Student: The target is an alkaline proteinase inhibitor/outer membrane lipoprotein Omp19 domain-containing protein from an unclassified Bosea.

Its sequence is: MKRSAISLVVLGAACLFQTPSQAQDGSIVGVWRQVRSNAGECRTCQIEIAKGDASLDVRANNGWSGSVRAEPADDLTTAAGGGRWRPGGTSPHSGKFFRLRLVSQDSRLYLLMSGTGFQVEAVFERAPPKSI

The starting nanobody is: QVQLQESGGGLVQAGGSLRLSCAVSGSGVSPFIVDWYRQAPGKQRELVASLEGGDSPEYADSVKGRFTITRDNAKNTVYLQMNSLKPEDTAVYYCHALILRGGRILDEPAYWGQGTQVTVSS

Folding the sequences together gives this model.
Amino acid sequence: MKRSAISLVVLGAACLFQTPSQAQDGSIVGVWRQVRSNAGECRTCQIEIAKGDASLDVRANNGWSGSVRAEPADDLTTAAGGGRWRPGGTSPHSGKFFRLRLVSQDSRLYLLMSGTGFQVEAVFERAPPKSI
Amino acid sequence: QVQLQESGGGLVQAGGSLRLSCAVSGSGVSPFIVDWYRQAPGKQRELVASLEGGDSPEYADSVKGRFTITRDNAKNTVYLQMNSLKPEDTAVYYCHALILRGGRILDEPAYWGQGTQVTVSS
């Protein structure tokens, strides 16, 4: 089992040690392009989701980042956590913390972000390859 | 057509209780992620409680121990039980949800109810 970015996975043969289950990270890892948002159109807005040590790191090219952990959900891939808008940036939410929820189904990623005085509801699709 | 309808708001004395309901209507729908928000006059809208993926409740610090979010899957309804109410709980309360139909997320990322007024008198 690789430990490059994600902590332990529970295996059936490991019942004596009762390690917590971790969701597989492959279903939402990658680059996602925004296709819809209640906060306005942004055809260049993207997020990258990558393995971290014990969680998934989320980095947006429009000035925020966060960390989420996959939740046990058999029907849908879900992840929850939090993040922050970069302090000193140009966003109206600069420096603010938020709760972050992600739900993936098929090739879409649904994002719910909740901070004081703002709620972002957005839909993403996997980014096309590096060709324009 | 999918709709969220809040009910159960009203006027109550400090120390009292209310139970808000958020009923989800539509053919074959069910709520998956459900939140309660509130907005008091002159204040910013804030998250009060949520059910994450249906299983784990989360609460704002200002309401922990006093409010309880639950769901009744048979009725497609989510409840916010509000106990030990204070005047600072006075607000319009909104239901907000990510909805599934037949196990699939609908086109809109989330739905909002119209709100229900809660007024706590001192």
């Amino acid at each position: 089992m690789k430990r490059s970015a994600i902590s332990l996975v529970v295996l059936g043969a490991a019942c004596l040690f009762q390690t917590p289950s971790q969701a597989q990270d492959g279903s939402i890892v990658g680059v996602w392009r925004q296709v819809r948002s209640n906060a306005g159109e942004c055809r260049t807005c993207q997020i990258e989701i990558a393995k971290g040590d014990a969680s998934l790191d989320v980095r947006a090219n429009n000035g925020w980042s966060g960390s989420v952990r996959a939740e046990p959900a058999d029907d849908l891939t879900t992840a929850a956590g939090g993040g922050r808008w970069r302090p000193g940036g140009t966003s109206p939410h600069s420096g603010k913390f938020f709760r972050l929820r992600l739900v993936s189904q098929d090739s879409r990623l649904y994002l719910l972000m909740s901070g004081t005085g703002f709620q972002v509801e957005a839909v993403f699709e996997r980014a096309p390859p590096k060709s324009i | 057509q999918v709709q969220l309808q809040e009910s159960g708001g009203g006027l109550v004395q400090a120390g009292g209780s209310l139970r808000l309901s958020c009923a989800v209507s539509g053919s074959g729908v069910s709520p998956f992620i459900v939140d309660w928000y509130r907005q008091a006059p002159g204040k910013q809208r804030e998250l009060v409680a949520s059910l994450e993926g249906g299983d784990s409740p989360e609460y704002a610090d200002s309401v922990k121990g006093r409010f309880t979010i639950t769901r009744d899957n048979a009725k497609n309804t989510v409840y916010l039980q509000m106990n030990s109410l204070k005047p600072e709980d006075t607000a319009v309360y909104y239901c907000h949800a990510l909805i599934l139909r037949g196990g699939r997320i609908l086109d809109e990322p989330a739905y909002w109810g119209q709100g229900t007024q809660v007024t706590v008198s001192s």

Tutor: Every structure and every effect on binding here is computed by a predictive model, not measured.

Student: Numbering sequentially along each chain, what happens with Ile33Leu in the binder's CDR1 and Ala110Asp in CDR3?

Tutor: The candidate ranks far worse than the starting design, our template. There, binder Ile33 rests against target Leu112, and binder Ala110 against target Glu121. The candidate has no reliable placement, so its contacts are unknown. An aspartate could repel Glu121, but neither replacement is isolated.

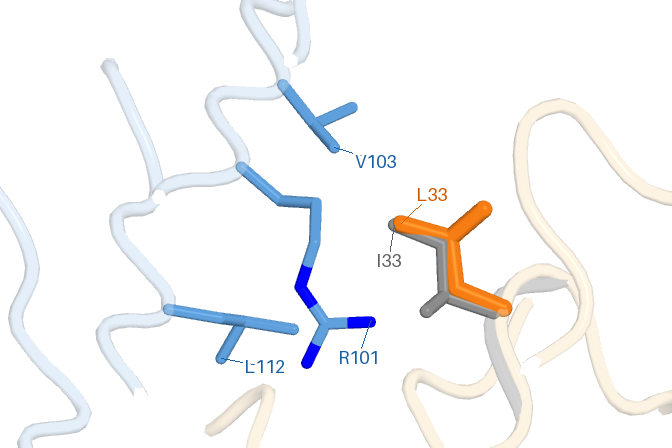
Ile33Leu overlaid on the template's pose, with the old side chain gray, the new one orange, and target Arg101, Val103 and Leu112 blue. These views use one predicted model apiece and draw its polar contacts as dashes; the discussion ignores those that don't recur across predictions.

Student: What about Gly103His with Arg104His, both in CDR3?

Tutor: Predicted binding is greatly reduced. In the template, the Gly103 backbone hydrogen-bonds to target Gln105, while binder Arg104 lies against that glutamine and forms a salt bridge with target Asp106. The model cannot place the candidate with confidence. Histidine is shorter than arginine and mostly uncharged, so it probably pairs poorly with Asp106, though losing glycine may also matter.

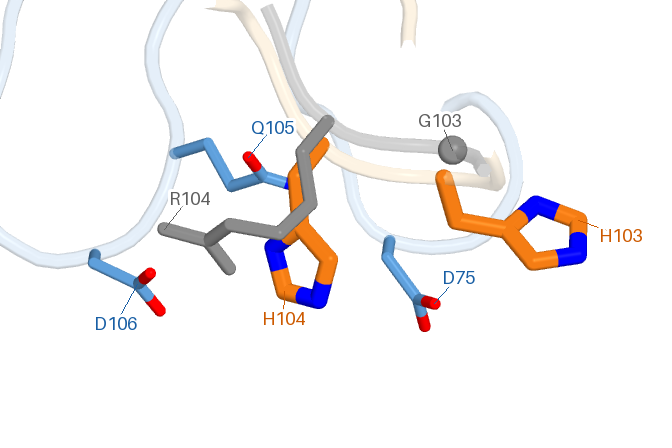
Gly103His and Arg104His with target Asp75, Gln105 and Asp106.

Student: And Leu100Val with Arg104Leu in the same loop?

Tutor: The calculation strongly disfavors them and yields no dependable pose. Binder Leu100 normally touches target Leu76, which the shorter valine might not reach. Leucine at 104 has no charge to offer target Asp106. Either loss could contribute.

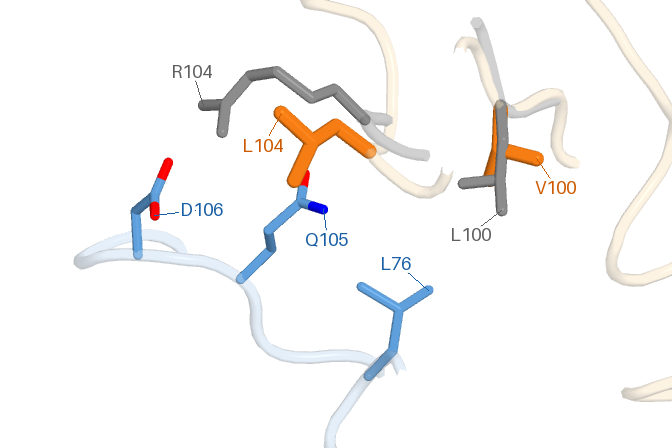
Leu100Val and Arg104Leu on the template's pose, with target Leu76, Gln105 and Asp106.

Student: How does Ile105Ala in CDR3 fare alone?

Tutor: Predicted affinity decreases sharply. Binder Ile105 nestles among target Val103, Gln105 and Tyr110, and its backbone hydrogen-bonds to that glutamine. Alanine could in principle keep the backbone bond, yet no convincing complex emerges. I infer that this site needs more nonpolar bulk than a methyl group.

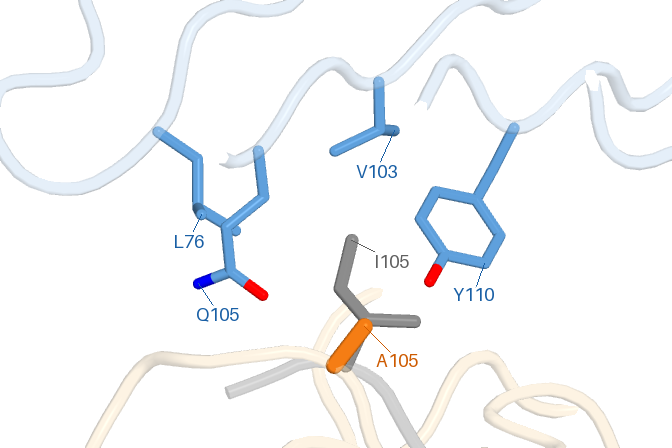
Ile105Ala on the template's pose, with target Leu76, Val103, Gln105 and Tyr110.

Student: What does Leu98Gly, earlier in CDR3, do?

Tutor: It is far inferior by the score. Binder Leu98 covers target Val103, and with glycine the binding position becomes uncertain. Removing the side chain presumably gives up that hydrophobic contact and may also loosen the loop.

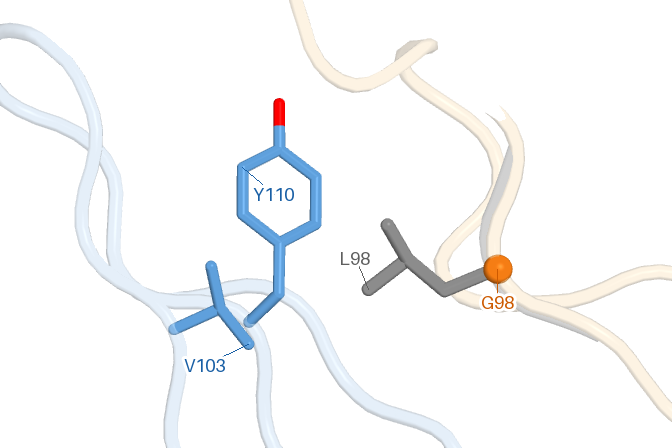
Leu98Gly on the template's pose, with target Val103 and Tyr110.

Student: Suppose Ile33Gln is combined with Arg104Tyr.

Tutor: That ranks much worse, with no trustworthy pose. Glutamine would put a polar amide where binder Ile33 meets target Leu112, and tyrosine cannot reproduce the salt bridge from binder Arg104 to target Asp106. Both are plausible costs, and they cannot be separated here.

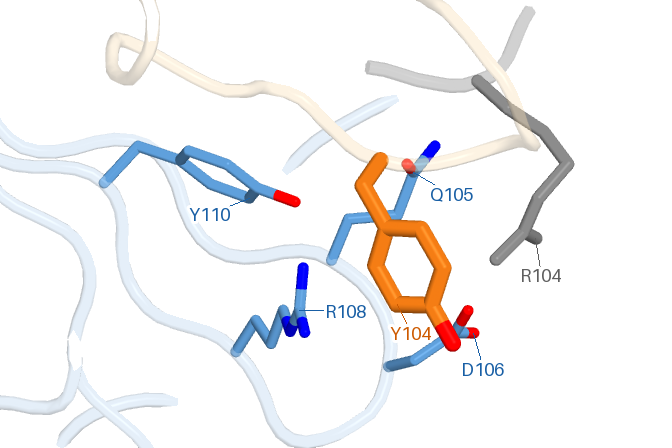
Arg104Tyr on the template's pose, with target Gln105, Asp106, Arg108 and Tyr110.

Student: What about Gly103Val by itself?

Tutor: Predicted binding is severely reduced, and the model settles on no clear arrangement. Binder Gly103 bonds to target Gln105 through its backbone. Glycine allows backbone angles that a branched valine resists, so the loop may need that freedom, or simply lack room for a side chain.

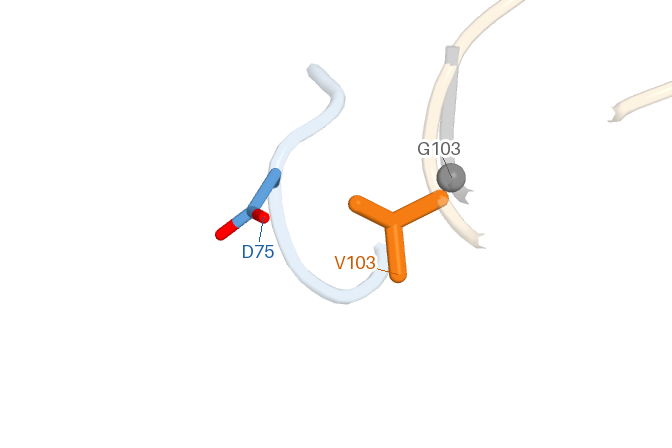
Gly103Val with target Asp75.

Student: And Leu98Phe together with Gly103Tyr?

Tutor: This pair is heavily disfavored by the calculation. With no reliable pose, I can only suggest that phenylalanine fits target Val103 less well than leucine, or that tyrosine disturbs the backbone bond to target Gln105. Given Gly103Val, losing glycine could be enough, so phenylalanine's effect stays open.

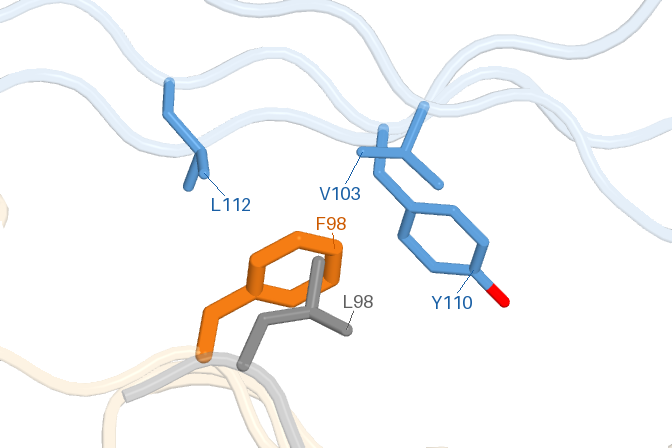
Leu98Phe with target Val103, Tyr110 and Leu112.

Student: How about Gly53Thr in CDR2 with Ala110Asp?

Tutor: Predicted affinity decreases steeply, and the placement is again uncertain. Binder Gly53 has no consistent target contact, whereas binder Ala110 adjoins target Glu121. Both candidates containing Ala110Asp fare badly, which fits charge repulsion, but each carries a second replacement.

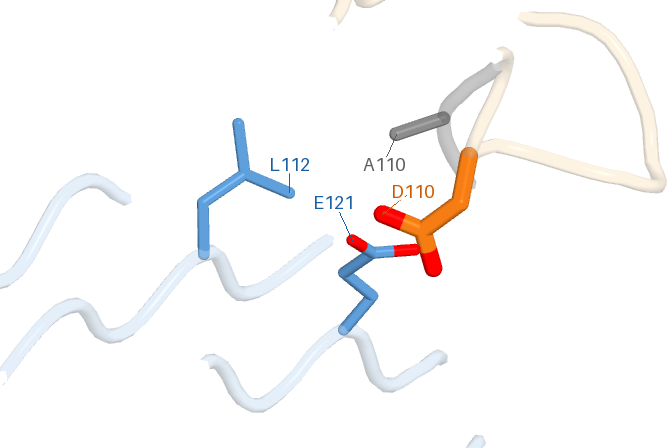
Ala110Asp on the template's pose, with target Leu112 and Glu121.

Student: What comes of Leu100Thr with Arg104Ser?

Tutor: By the score it is far inferior, and no dependable complex is predicted. These small polar side chains would probably give up both the hydrophobic contact with target Leu76 and the charge pairing with target Asp106. Every candidate replacing binder Arg104 so far falls steeply, though none changes it alone.

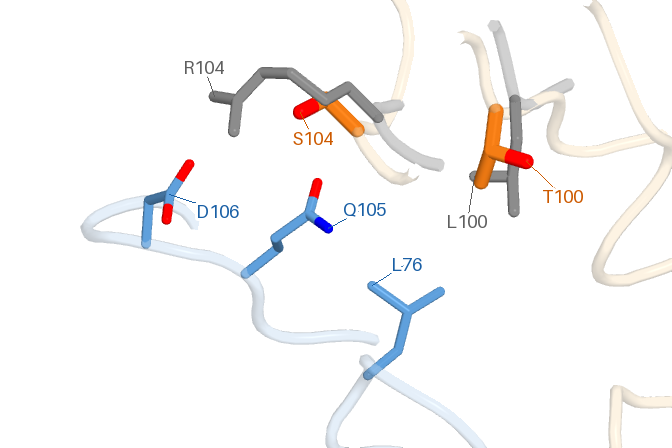
Leu100Thr and Arg104Ser with target Leu76, Gln105 and Asp106.

Student: What happens with Asp35Tyr in CDR1?

Tutor: It ranks far worse. Binder Asp35 forms a salt bridge with target Arg101, while tyrosine leans on target Leu112 instead. Binder Glu52 also loses its bridge to target Arg99, and binder Ala110 its contact with target Glu121. Binder Glu58 gains bridges to both arginines, but apparently these cannot substitute for the original arrangement of acids.

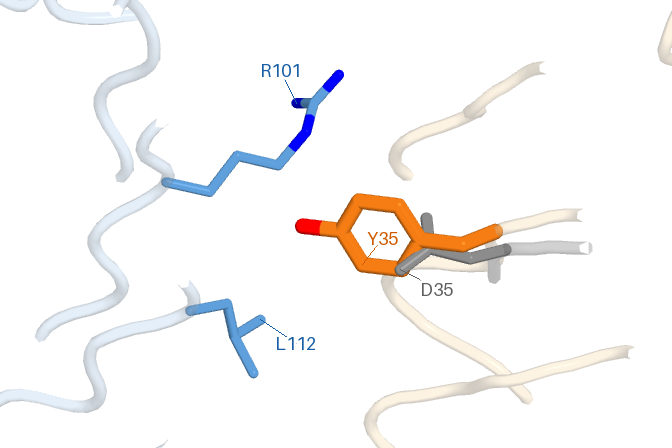
Asp35Tyr with target Arg101 and Leu112.

Student: And Glu58Gly in CDR2?

Tutor: Predicted binding is essentially unchanged. Binder Glu58 lies against target Arg99, glycine makes no lasting contact, and binder Ala110 slips off target Glu121. This acid seems much less important than binder Asp35. The starting design remains the template.

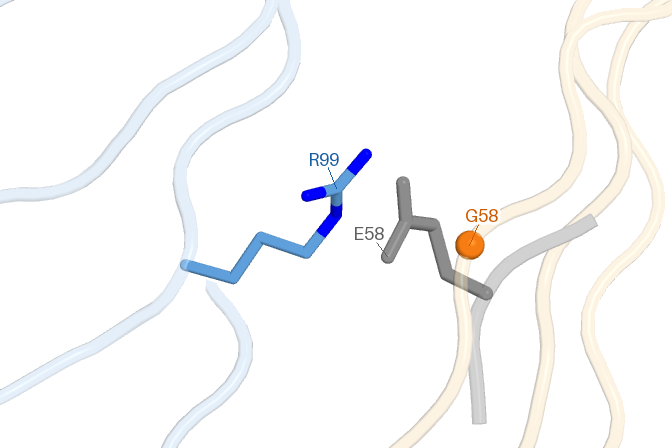
Glu58Gly with target Arg99.

Student: What about Ser56Asn in CDR2 with Asp107Glu in CDR3?

Tutor: Predicted binding is improved, and this candidate becomes the template. Binder Asp107 only grazes target Arg36. Glutamate, one methylene longer, forms salt bridges with target Arg36 and Arg108, plus a backbone hydrogen bond with Arg36. Binder Leu47 also settles against target Arg99 and Ser114, while binder Ala110 loses its packing with target Glu121. Neither serine nor asparagine at 56 contacts the target steadily, so glutamate's reach is the likelier explanation, although it is not isolated.

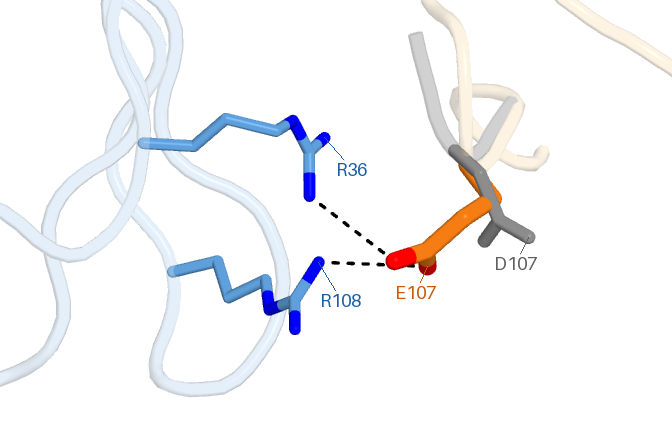
Asp107Glu with target Arg36 and Arg108.

Student: On that template, how does Ala110Phe do?

Tutor: Predicted affinity increases, so it is carried forward. Alanine now scarcely reaches target Glu121, whereas phenylalanine lies against both that residue and target Leu112. The ring probably fills spare room over the leucine and the nonpolar stem of the glutamate, without bringing a like charge.

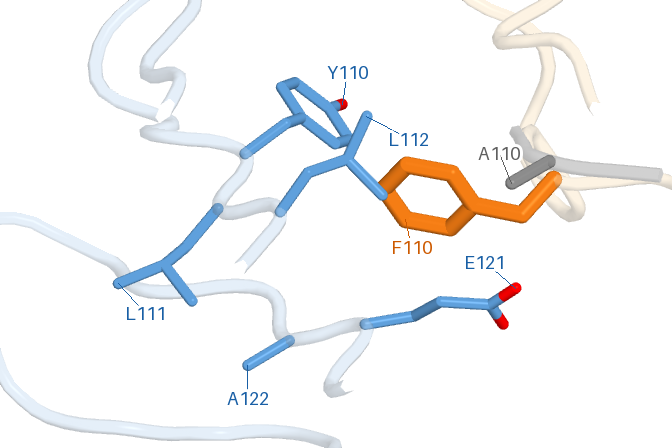
Ala110Phe with target Tyr110, Leu111, Leu112, Glu121 and Ala122.

Student: What about Ile105Trp with Pro109Arg, both in CDR3?

Tutor: The calculation strongly disfavors them. In this template, Ile105 touches target Leu76, Val103, Gln105 and Tyr110. Tryptophan keeps no steady contact, even losing the backbone bond to Gln105. Arginine at 109 still meets target Tyr110, as proline does, and binder Leu100 picks up target Val103, Gln105 and Tyr110, but binder Ile33, Tyr37 and Gln44 each lose a contact. Tryptophan may be too large, though removing the rigid proline could also reshape the loop.

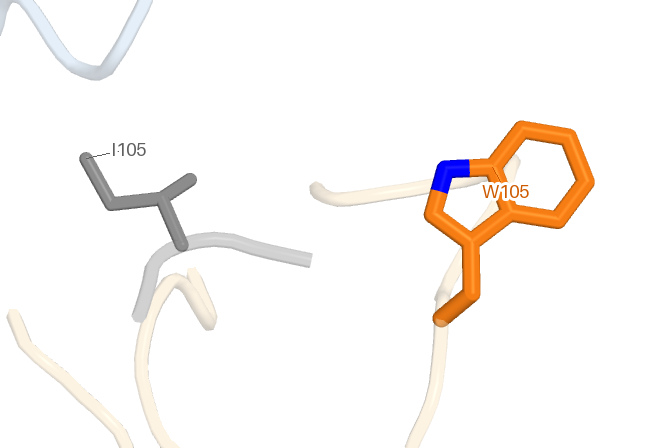
Ile105Trp, with the template overlaid on the candidate's pose and no target residue near enough to draw.

Student: How does Ile33Trp compare?

Tutor: It ranks about the same and is not kept. Binder Ile33 contacts target Val103 and Leu112, and tryptophan adds target Arg101 and Leu102. However, Arg101 loses its hydrogen bond from binder Ser50 and its salt bridge with binder Glu52, and binder His96 no longer presses against target Glu121. The gains and losses may cancel.

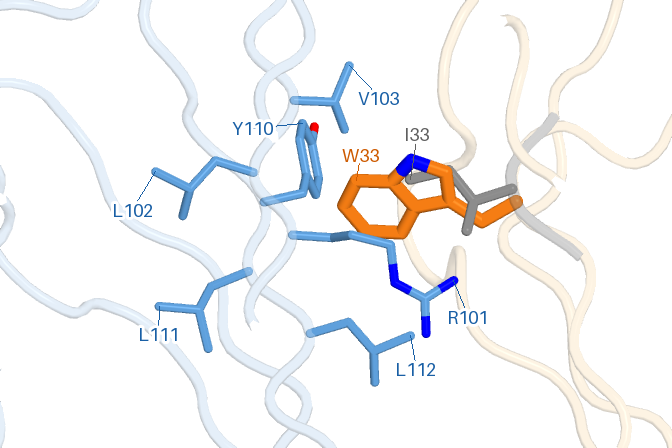
Ile33Trp with target Arg101, Leu102, Val103, Tyr110, Leu111 and Leu112.

Student: And Glu52Ser in CDR2 with Ile105Val?

Tutor: The candidate is roughly level by the score, so the template stays. Binder position 52 trades salt bridges with target Arg99 and Arg101 for a hydrogen bond to target Glu71, which also bonds to the backbone of binder Gly54. Valine keeps the backbone bond to target Gln105 and the contact with target Tyr110, but loses isoleucine's other packing. Further contacts shift both ways, and the new ones may offset the losses.

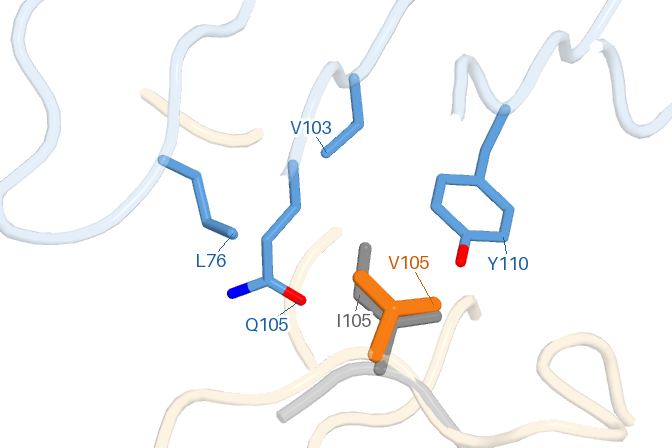
Ile105Val with target Leu76, Val103, Gln105 and Tyr110.

Student: What does Ile105Leu do?

Tutor: Predicted affinity hardly moves, and isoleucine stays. Leucine retains target Val103, Tyr110 and the backbone bond to Gln105, while giving up packing with Leu76 and Gln105. Among other shifts, binder Glu108 gains a salt bridge with target Arg36 and binder Glu58 loses one with target Arg99. A medium-sized aliphatic side chain seems sufficient here.

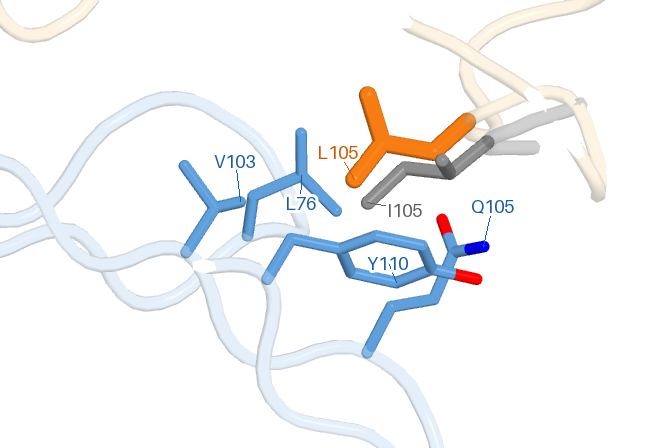
Ile105Leu with target Leu76, Val103, Gln105 and Tyr110.

Student: Which design is best overall?

Tutor: The one carrying Ser56Asn, Asp107Glu and Ala110Phe. It ranks far better than the start, and its interface is confidently predicted.

Its sequence is: QVQLQESGGGLVQAGGSLRLSCAVSGSGVSPFIVDWYRQAPGKQRELVASLEGGDNPEYADSVKGRFTITRDNAKNTVYLQMNSLKPEDTAVYYCHALILRGGRILEEPFYWGQGTQVTVSS

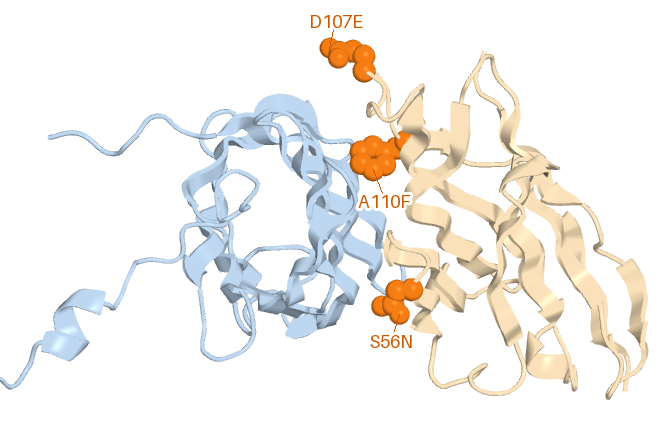
The final complex, with the target pale blue, the binder pale orange, and Ser56Asn, Asp107Glu and Ala110Phe as orange spheres.

Student: So what does this target want from a binder?

Tutor: The predictions favor hydrophobic cover for target Leu76, Val103, Tyr110 and Leu112. On the binder, the clearest evidence supports leucine at 98, isoleucine or leucine at 105, and phenylalanine at 110. Phe32, Ile33, Leu100 and Pro109 complete that surface, and position 33 tolerates tryptophan.

They also favor complementary charges: binder Asp35 against target Arg101 and, less certainly, binder Glu107 near target Arg36 and Arg108, and binder Arg104 against target Asp106. The binder's acid at 58 appears dispensable, as may the one at 52. Glycine is preferred at binder 103, where the backbone bonds to target Gln105. Binder Tyr37, Gln44, Arg45, His96 and Trp112 engage the target from Ser114 to Glu121, but no candidate tests them.

The calculations argue against stripping the side chain at binder 98 or 105, adding bulk at 103, or swapping the acid at 35 for an aromatic ring. On evidence from paired replacements only, they also discourage aspartate at 110, tryptophan at 105 and losing the charge at 104.